# Side-chain edits in an antibody Fv directed at glucose-inhibited division protein B

A tryptophan, set in a strand among histidines, prolines and charged residues, is the most distinctive feature of this site on glucose-inhibited division protein B from Chromatocurvus halotolerans. All structures and binding outcomes here were computed, and none was tested experimentally.

Target sequence: MRHAAIIVALLSLIACTGDNAADVTLAQLAAQQDDYAGRQVVVSGTLRSHPDPLHYWIEDDAYHRVELDFPGDLTGREGEPLTVRGRFRYQPDRGRSIKVVSLE

Starting Fv: VH: EVKLVESGGGLVQPGGSLRLACATSGFTFSKYAMSWVRQPPGKALEWLGFIWSKKYGETTEYSASVKGRFTISRDNSQSSLYLQMNTLRAEDSATYYCARDGGDTEEISGYWGQGTLVTVSA VL: DIVMTQSPSSLAVSAGEKVTMNCKSSQSVFGWSSERYYLAWYQQKPGQSPKLLIYWASTRQSGVPDRFTGSGSGTDFALTISSVQAEDLAVYYCKQTFPSTTFGGGTKLEIK

Computed backbone of the complex, before any changes:
């Protein structure tokens, strides 16, 4: 992995330009939440919501979850698979959230 | 005055069906999500599911315990919420409450009905 | 699913005593978009439907006496009654609404 590590290190330096979101699963975000905190991610899950108060998250079949902080309208999309790009946020007392940049 | 009144409870045999109703008044029903919650005698509250307001397409979500057997519906013209219960089991015996969830402009709601008793027994 | 664990399951105290009961969630119930905990407390007196006491972890519902205080953060929450009165005989439930809706198992408060 010595040559692969060099390539990965160079790609990591290029990622400082803001182009490289990490492709992750909800399980990876749940297991490695401190490692991904503050990073740009692309992740998929099933859209869920609750009206009391109105809020949205995505989850997988094992119920790993991340809240969506999204200024747009998700009305009527509950139950859909959704791919989200944005900044992952985590704090122990606040849990996991993505400040959404785009839906893909 | 906000009012929620459940009806339709009673004695039913295992495998049977029952339809509960929740008549509402004192608020614009179509603007609120609504929940069903049950409580077996002497036991904890259990959320069963909810239905979204008209603005959000009136879609439903269910707890795993009742998914596939129970159906929540609403009739906004009658300001009424319904719970269709099929394939009833002894463990479905409980007092059933309707509750008003969040509205289109109101984030928190604390209104519950008085409950209606369902007894599933041979 | 998220698990809500209440403790103790029951307790008995004399009128005028301070009571604290606890609710622990298996996951965070904080909403980043709202900056609030989606955690509520309900009181259910014998033979009655539940009544909302506290929402957003620490906000009293209108008409709820000041002796009821909700507190906590992260996954650990508490309801405190600073001076228990005879009418506080009830089962107390916590509820979360992030992700879906889950009630705790309840804490039964008895007055000696």
């Amino acid at each position: 992995m010595r040559h692969a590590a060099i390539i990965v290190a160079l790609l990591s330096l290029i990622a400082c330009t803001g182009d490289n979101a990490a492709d992750v699963t909800l399980a990876q975000l749940a297991a490695q939440q401190d490692d991904y905190a503050g990073r740009q991610v692309v992740v998929s899950g099933t859209l869920r919501s609750h009206p009391d108060p109105l809020h949205y998250w995505i989850e997988d079949d094992a119920y790993h979850r991340v809240e969506l902080d999204f200024p747009g309208d998700l009305t009527g999309r509950e139950g859909e698979p959704l791919t989200v790009r944005g900044r992952f946020r985590y704090q122990p007392d606040r849990g996991r959230s993505i400040k959404v940049v785009s839906l893909e | 005055e906000v009012k929620l009144v459940e009806s339709g409870g009673g004695l039913v045999q295992p495998g049977g069906s029952l339809r509960l109703a929740c008549a509402t008044s004192g608020f614009t029903f179509s603007k609120y999500a609504m929940s069903w919650v049950r409580q077996p005698p002497g036991k904890a509250l259990e959320w069963l599911g909810f239905i979204w307001s008209k603005k959000y397409g009136e879609t439903t979500e269910y707890s795993a315990s009742v998914k596939g057997r129970f159906t929540i519906s609403r009739d906004n013209s009658q300001s009424s919420l319904y719970l269709q219960m099929n394939t009833l089991r002894a463990e479905d015996s409980a007092t059933y409450y309707c509750a008003r969830d969040g509205g289109d402009t109101e984030e928190i709601s604390g209104y519950w009905g008085q409950g209606t008793l369902v007894t599933v027994s041979a | 699913d998220i698990v809500m664990t209440q403790s103790p399951s029951s307790l008995a105290v004399s009128a005028g005593e301070k009571v604290t009961m606890n609710c622990k969630s298996s996951q965070s119930v904080f909403g980043w978009s709202s900056e609030r905990y989606y955690l509520a407390w309900y009181q259910q007196k014998p033979g009655q439907s539940p009544k909302l006491l506290i929402y957003w972890a620490s906000t009293r519902q209108s008409g709820v006496p000041d002796r009821f205080t909700g507190s906590g953060s992260g996954t650990d929450f508490a309801l405190t009654i600073s001076s228990v009165q005879a009418e506080d005989l009830a089962v107390y439930y916590c509820k979360q609404t992030f992700p879906s809706t889950t009630f705790g198992g309840g804490t039964k408060l008895e007055i000696k």

Binder residues are labelled HC (heavy chain) or LC (light chain), and unlabelled residues belong to the target. Numbering is sequential along each chain and follows no antibody scheme. Each trial was made from, and compared with, the current lead, initially the starting Fv.

## Trial 1: LC G31N

LC Gly31, in CDR-L1, only grazed Glu67. With G31N, predicted binding weakened. LC Asn31 hydrogen-bonded to Glu67, but neighbouring LC Ser33 lost its side-chain bond to that residue. The amide may simply have displaced an existing partner, and the edit was dropped.

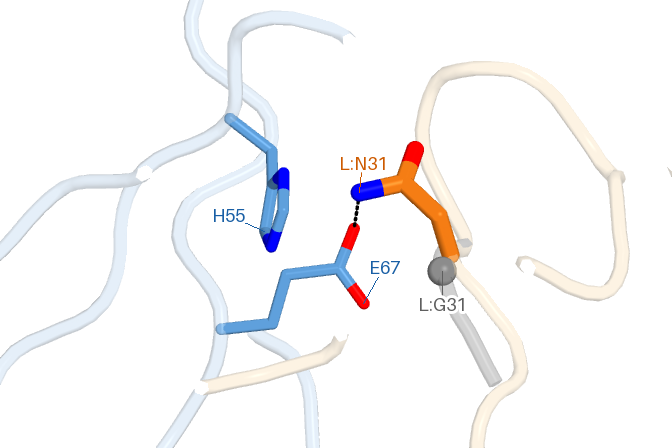
LC G31N near target His55 and Glu67, with the old side chain in gray, the new one in orange and target residues in blue. Throughout, dashed lines are the polar contacts of just the one model drawn; some don't hold up in repeat predictions, and the text doesn't count them.

## Trial 2: HC T105E

HC Thr105, in CDR-H3, had no persistent contact with the target. T105E appeared neutral for predicted binding. The glutamate likewise found no partner, which probably explained why its charge mattered little. Threonine was retained.

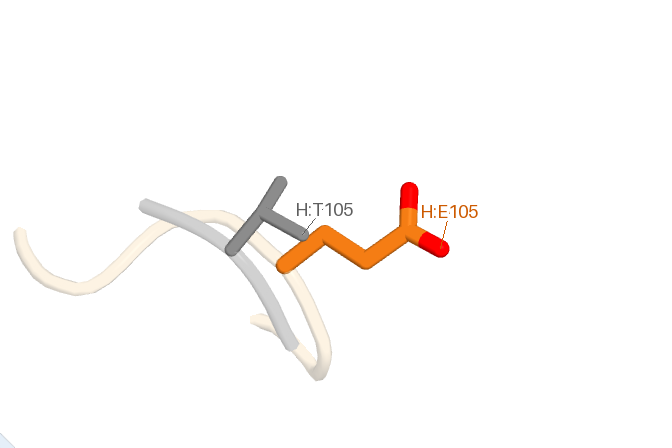
HC T105E, with no target residue close enough to be drawn.

## Trial 3: LC K95R

LC Lys95, in CDR-L3, formed a salt bridge with Asp52. When K95R was introduced, the modelled complex was weaker. Arginine kept the bridge, but hydrogen bonds from HC Gly102 to Pro51 and from LC Thr101 to His50 disappeared. The broader guanidinium group may have disturbed the nearby loops, and lysine was kept.

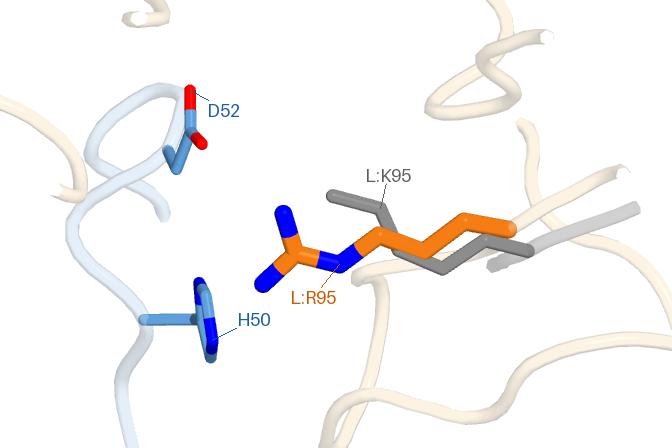
LC K95R beside target His50 and Asp52.

## Trial 4: HC E107W and LC F30Y

HC Glu107, in CDR-H3, rested against Pro53, and LC Phe30, in CDR-L1, lay against Arg94. Together, E107W and F30Y made predicted binding stronger, and this design became the current lead. Both new residues kept the same partners. An indole plausibly suited the proline ring better than a carboxylate did, while tyrosine preserved an aromatic face for the arginine. Neither edit was tested alone, so the gain could not be assigned to either.

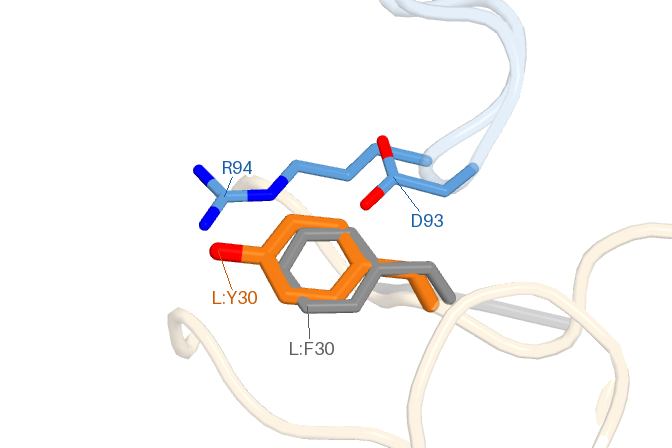
LC F30Y beside target Asp93 and Arg94.

## Trial 5: LC Y30D

LC Tyr30 packed against Arg94. Edited by Y30D, the binder was expected to bind much less strongly. No reliable pose emerged, so new contacts could not be read. Although aspartate can pair with arginine, it removed the ring and may have been repelled by Asp93. The edit was rejected.

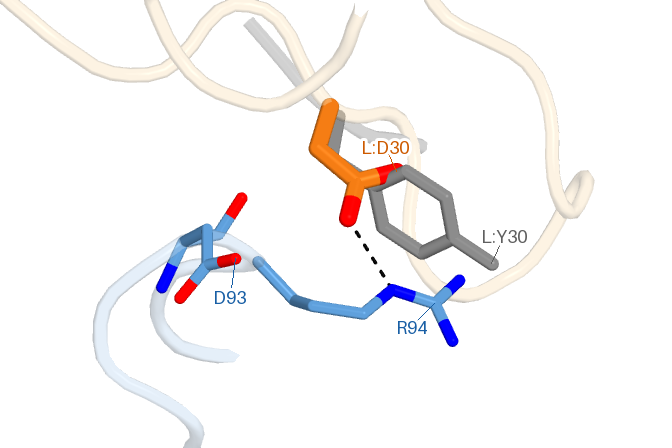
LC Y30D near target Asp93 and Arg94.

## Trial 6: HC Y56R

HC Tyr56, in CDR-H2, lay against Leu54 and Thr75. The model indicated that Y56R greatly strengthened the interface, and the edit was carried forward. HC Arg56 kept both packing contacts and added hydrogen bonds to Thr75 and the target's own Tyr56. Its long stem and cationic tip probably suited a partly nonpolar patch bordered by Asp73 and Glu78. Elsewhere, HC Trp47 gained contact with His50, while the salt bridge from LC Lys95 to Asp52 was lost.

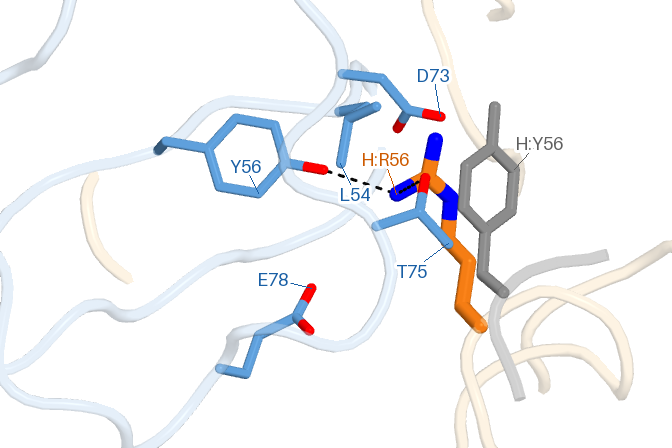
HC Y56R among target Leu54, Tyr56, Asp73, Thr75 and Glu78.

## Trial 7: LC Y30I

In the current lead, LC Tyr30 still lay against Arg94. With Y30I, predicted binding weakened sharply, and tyrosine was retained. The complex again could not be placed with confidence. Since neither aspartate nor isoleucine replaced the ring, the position probably needed a flat aromatic surface against the arginine, beyond hydrophobicity or opposite charge.

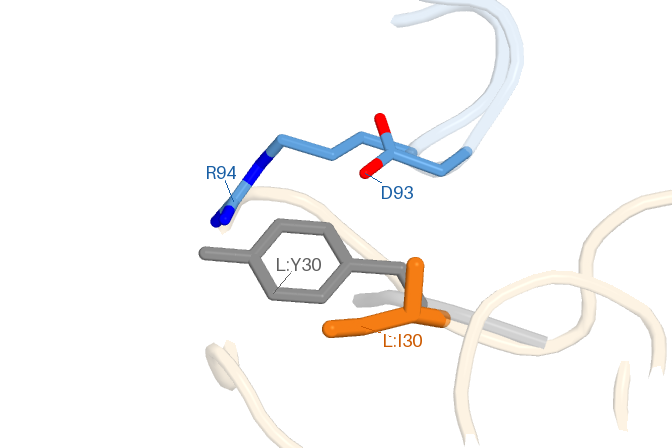
LC Y30I near target Asp93 and Arg94.

## Trial 8: LC P99S

LC Pro99, in CDR-L3, packed against Trp57 and Arg65. P99S seemed to leave predicted binding about the same and was not adopted. Serine kept both contacts and added a hydrogen bond to Arg65. The proline ring thus appeared dispensable, and the new bond may have gained little over the arginine's interactions with water.

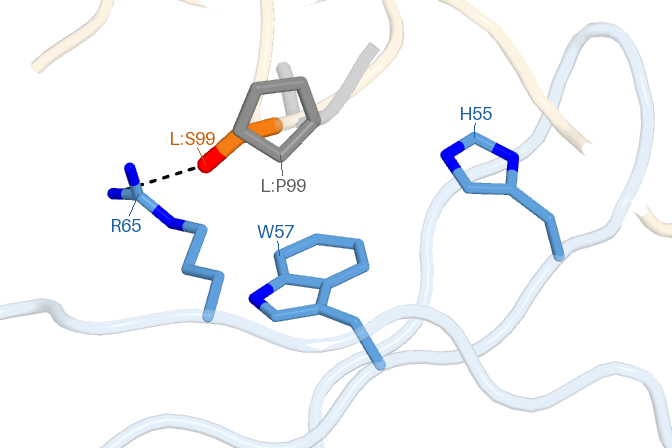
LC P99S beside target His55, Trp57 and Arg65.

## Trial 9: LC S28G

LC Ser28, in CDR-L1, touched Arg94 and hydrogen-bonded to its backbone. When S28G was introduced, the modelled complex was far weaker. Glycine only brushed Pro92, Asp93 and Arg94. Removing the hydroxyl probably released an anchor on this target turn and may also have loosened CDR-L1. Serine was kept.

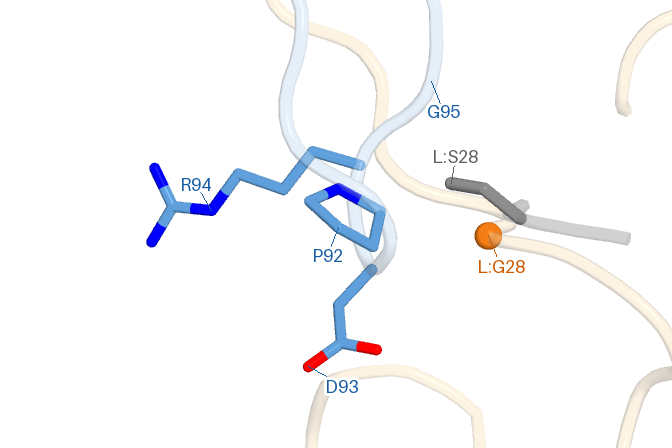
LC S28G beside target Pro92, Asp93, Arg94 and Gly95.

## Trial 10: HC R56S

HC Arg56 packed against Leu54 and Thr75 and hydrogen-bonded to Thr75 and target Tyr56. R56S made predicted binding weaker and was discarded. Serine made only glancing contact with Thr75 and Gly76. It apparently lacked both the reach that tyrosine and arginine shared and the hydrogen bonds that arginine added.

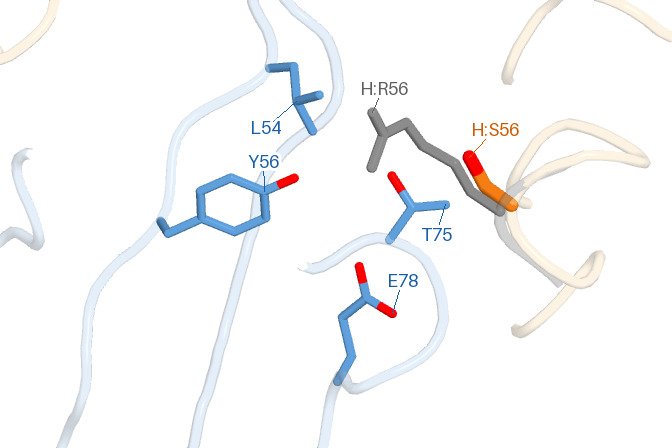
HC R56S near target Leu54, Tyr56, Thr75 and Glu78.

## Trial 11: HC W52I

HC Trp52, in CDR-H2, covered Ser49, His50, Pro51 and Leu54. Edited by W52I, the binder was expected to bind less strongly. Isoleucine reached only Pro51, and HC Arg56 lost its packing against Thr75. The broad indole was probably needed to span this stretch, and it was retained.

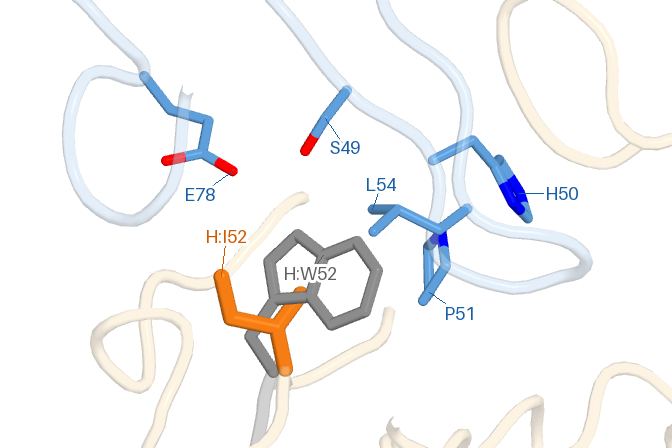
HC W52I near target Ser49, His50, Pro51, Leu54 and Glu78.

## Trial 12: HC D104V and LC K95H

HC Asp104, in CDR-H3, lay against Leu54, while LC Lys95 now only skirted Asp52. The model indicated that D104V with K95H greatly weakened the interface, and both were dropped. Neither new residue held a lasting target contact, and HC Asp101 and LC Thr97 lost packing against Pro51 and Asp52, respectively. The fit around this target loop may have been disturbed, but the effects of the two edits could not be separated.

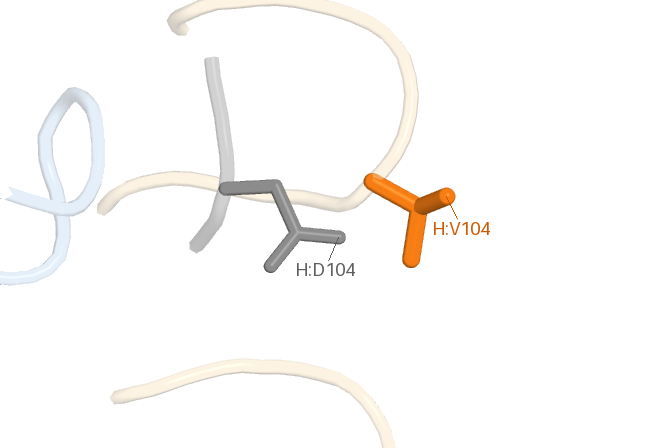
HC D104V, with the old binder laid onto the new pose and no target residue close enough to be drawn.

## Trial 13: HC T105M

HC Thr105 still lacked a stable target partner. With T105M, predicted binding held steady, and the current lead was unchanged. Methionine also stayed clear of the target. Its tolerance here, like that of glutamate, suggested a position outside the binding surface.

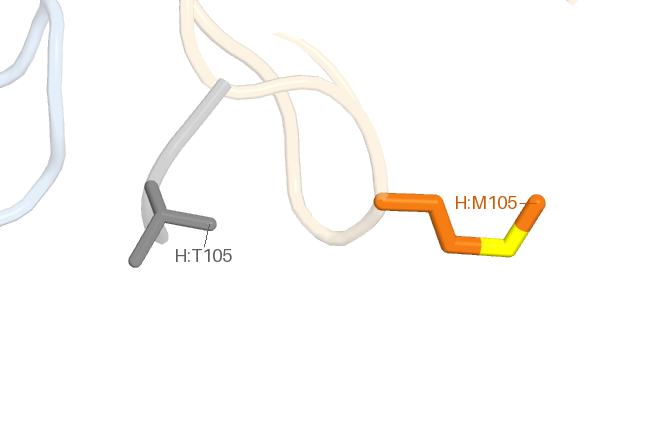
HC T105M, with the old binder laid onto the new pose and no target residue close enough to be drawn.

## Trial 14: HC S109T

HC Ser109, in CDR-H3, hydrogen-bonded to Asp52. S109T appeared to make little difference to predicted binding and was not kept. Threonine preserved the bond, suggesting that either hydroxyl could serve and that the extra methyl group added little.

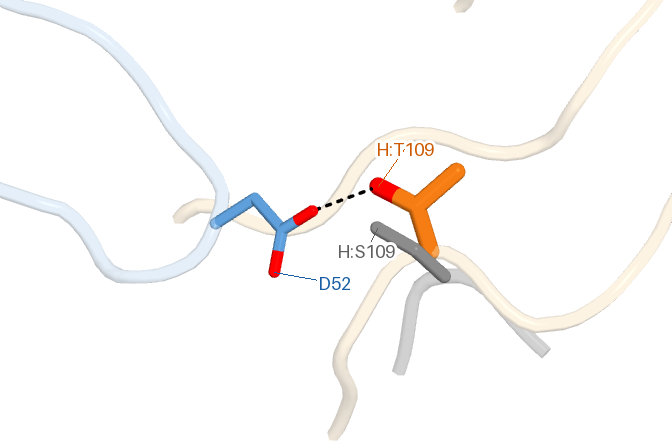
HC S109T beside target Asp52.

## Trial 15: LC F98L

LC Phe98, in CDR-L3, packed against His55 and Glu67. When F98L was introduced, the modelled complex was about as tight as before. Leucine lost that packing but formed a backbone hydrogen bond to His55, which may have compensated. Phenylalanine remained in the current lead.

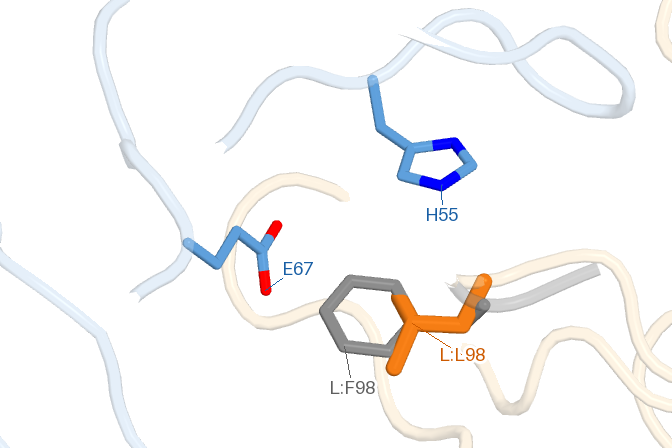
LC F98L beside target His55 and Glu67.

## Trial 16: HC S109T and LC F98L

HC Ser109 bonded to Asp52, and LC Phe98 lay against His55 and Glu67. Combining S109T and F98L made no appreciable difference to predicted binding. The threonine bond to Asp52 and the leucine backbone bond to His55 both recurred, suggesting that the edits acted largely independently. The pair was not adopted.

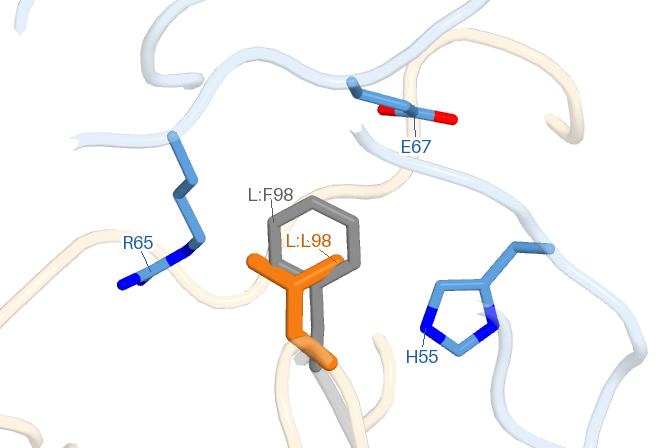
LC F98L, from the paired edit, near target His55, Arg65 and Glu67.

## Trial 17: LC P99Y

LC Pro99 rested against Trp57 and Arg65. Edited by P99Y, the binder was expected to bind more strongly, and this design became the current lead. Tyrosine kept both contacts and added a hydrogen bond to the Glu67 backbone. Its ring probably offered more surface than proline or serine while carrying a hydroxyl farther across the strands. HC Arg56 also gained a salt bridge with Asp73, but this had appeared with P99S too and was unlikely to explain the gain alone.

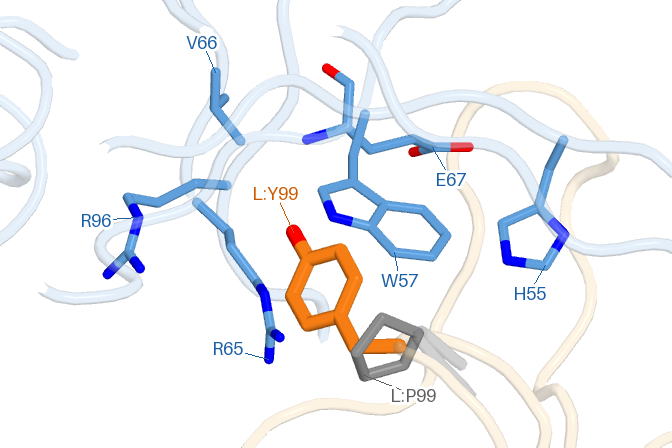
LC P99Y among target His55, Trp57, Arg65, Val66, Glu67 and Arg96.

## The resulting design

The best design carried HC Y56R, HC E107W, LC F30Y and LC P99Y. Its interface was modelled with confidence, and its predicted binding was far better than that of the starting Fv.

Final Fv: VH: EVKLVESGGGLVQPGGSLRLACATSGFTFSKYAMSWVRQPPGKALEWLGFIWSKKRGETTEYSASVKGRFTISRDNSQSSLYLQMNTLRAEDSATYYCARDGGDTEWISGYWGQGTLVTVSA VL: DIVMTQSPSSLAVSAGEKVTMNCKSSQSVYGWSSERYYLAWYQQKPGQSPKLLIYWASTRQSGVPDRFTGSGSGTDFALTISSVQAEDLAVYYCKQTFYSTTFGGGTKLEIK

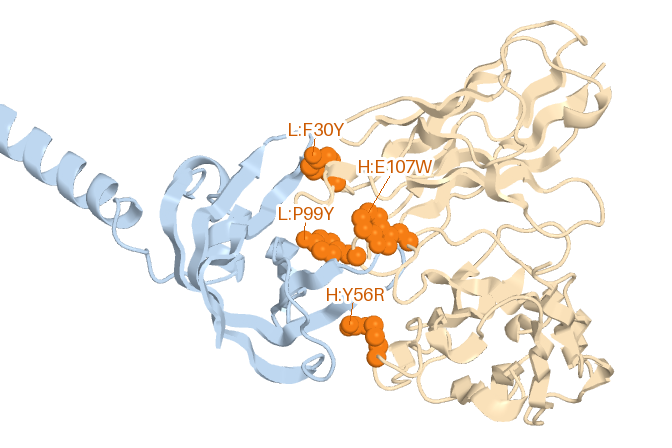
The whole final complex, with the target in pale blue, the binder in pale orange and side chains that differ from the start as orange spheres.

## What the predictions favored against this target

On the heavy chain, the predictions favored a broad aromatic at HC 52, covering Ser49 to Pro51 and Leu54. They also favored a long, cationic hydrogen-bond donor at HC 56, where arginine ultimately bridged to both Asp73 and Glu78. Either serine or threonine at HC 109 served Asp52. Tryptophan at HC 107 accompanied a gain, but its own contribution remained unresolved.

On the light chain, the turn around Arg94 called for a small hydroxyl at LC 28 and an aromatic ring at LC 30. Tyrosine at LC 99 suited Trp57, Arg65 and the Glu67 backbone. LC Trp32 and LC Ser33 also engaged Glu67, although neither was edited.

The predictions argued against shrinking HC 52, HC 56 or LC 28, removing the ring at LC 30, replacing LC Gly31 with asparagine or LC Lys95 with arginine, and pairing HC D104V with LC K95H. The edits tried at HC 105 and LC 98 offered no advantage. Overall, the models favored side chains that added polar bonds while preserving existing packing, although an extra hydrogen bond did not guarantee a gain.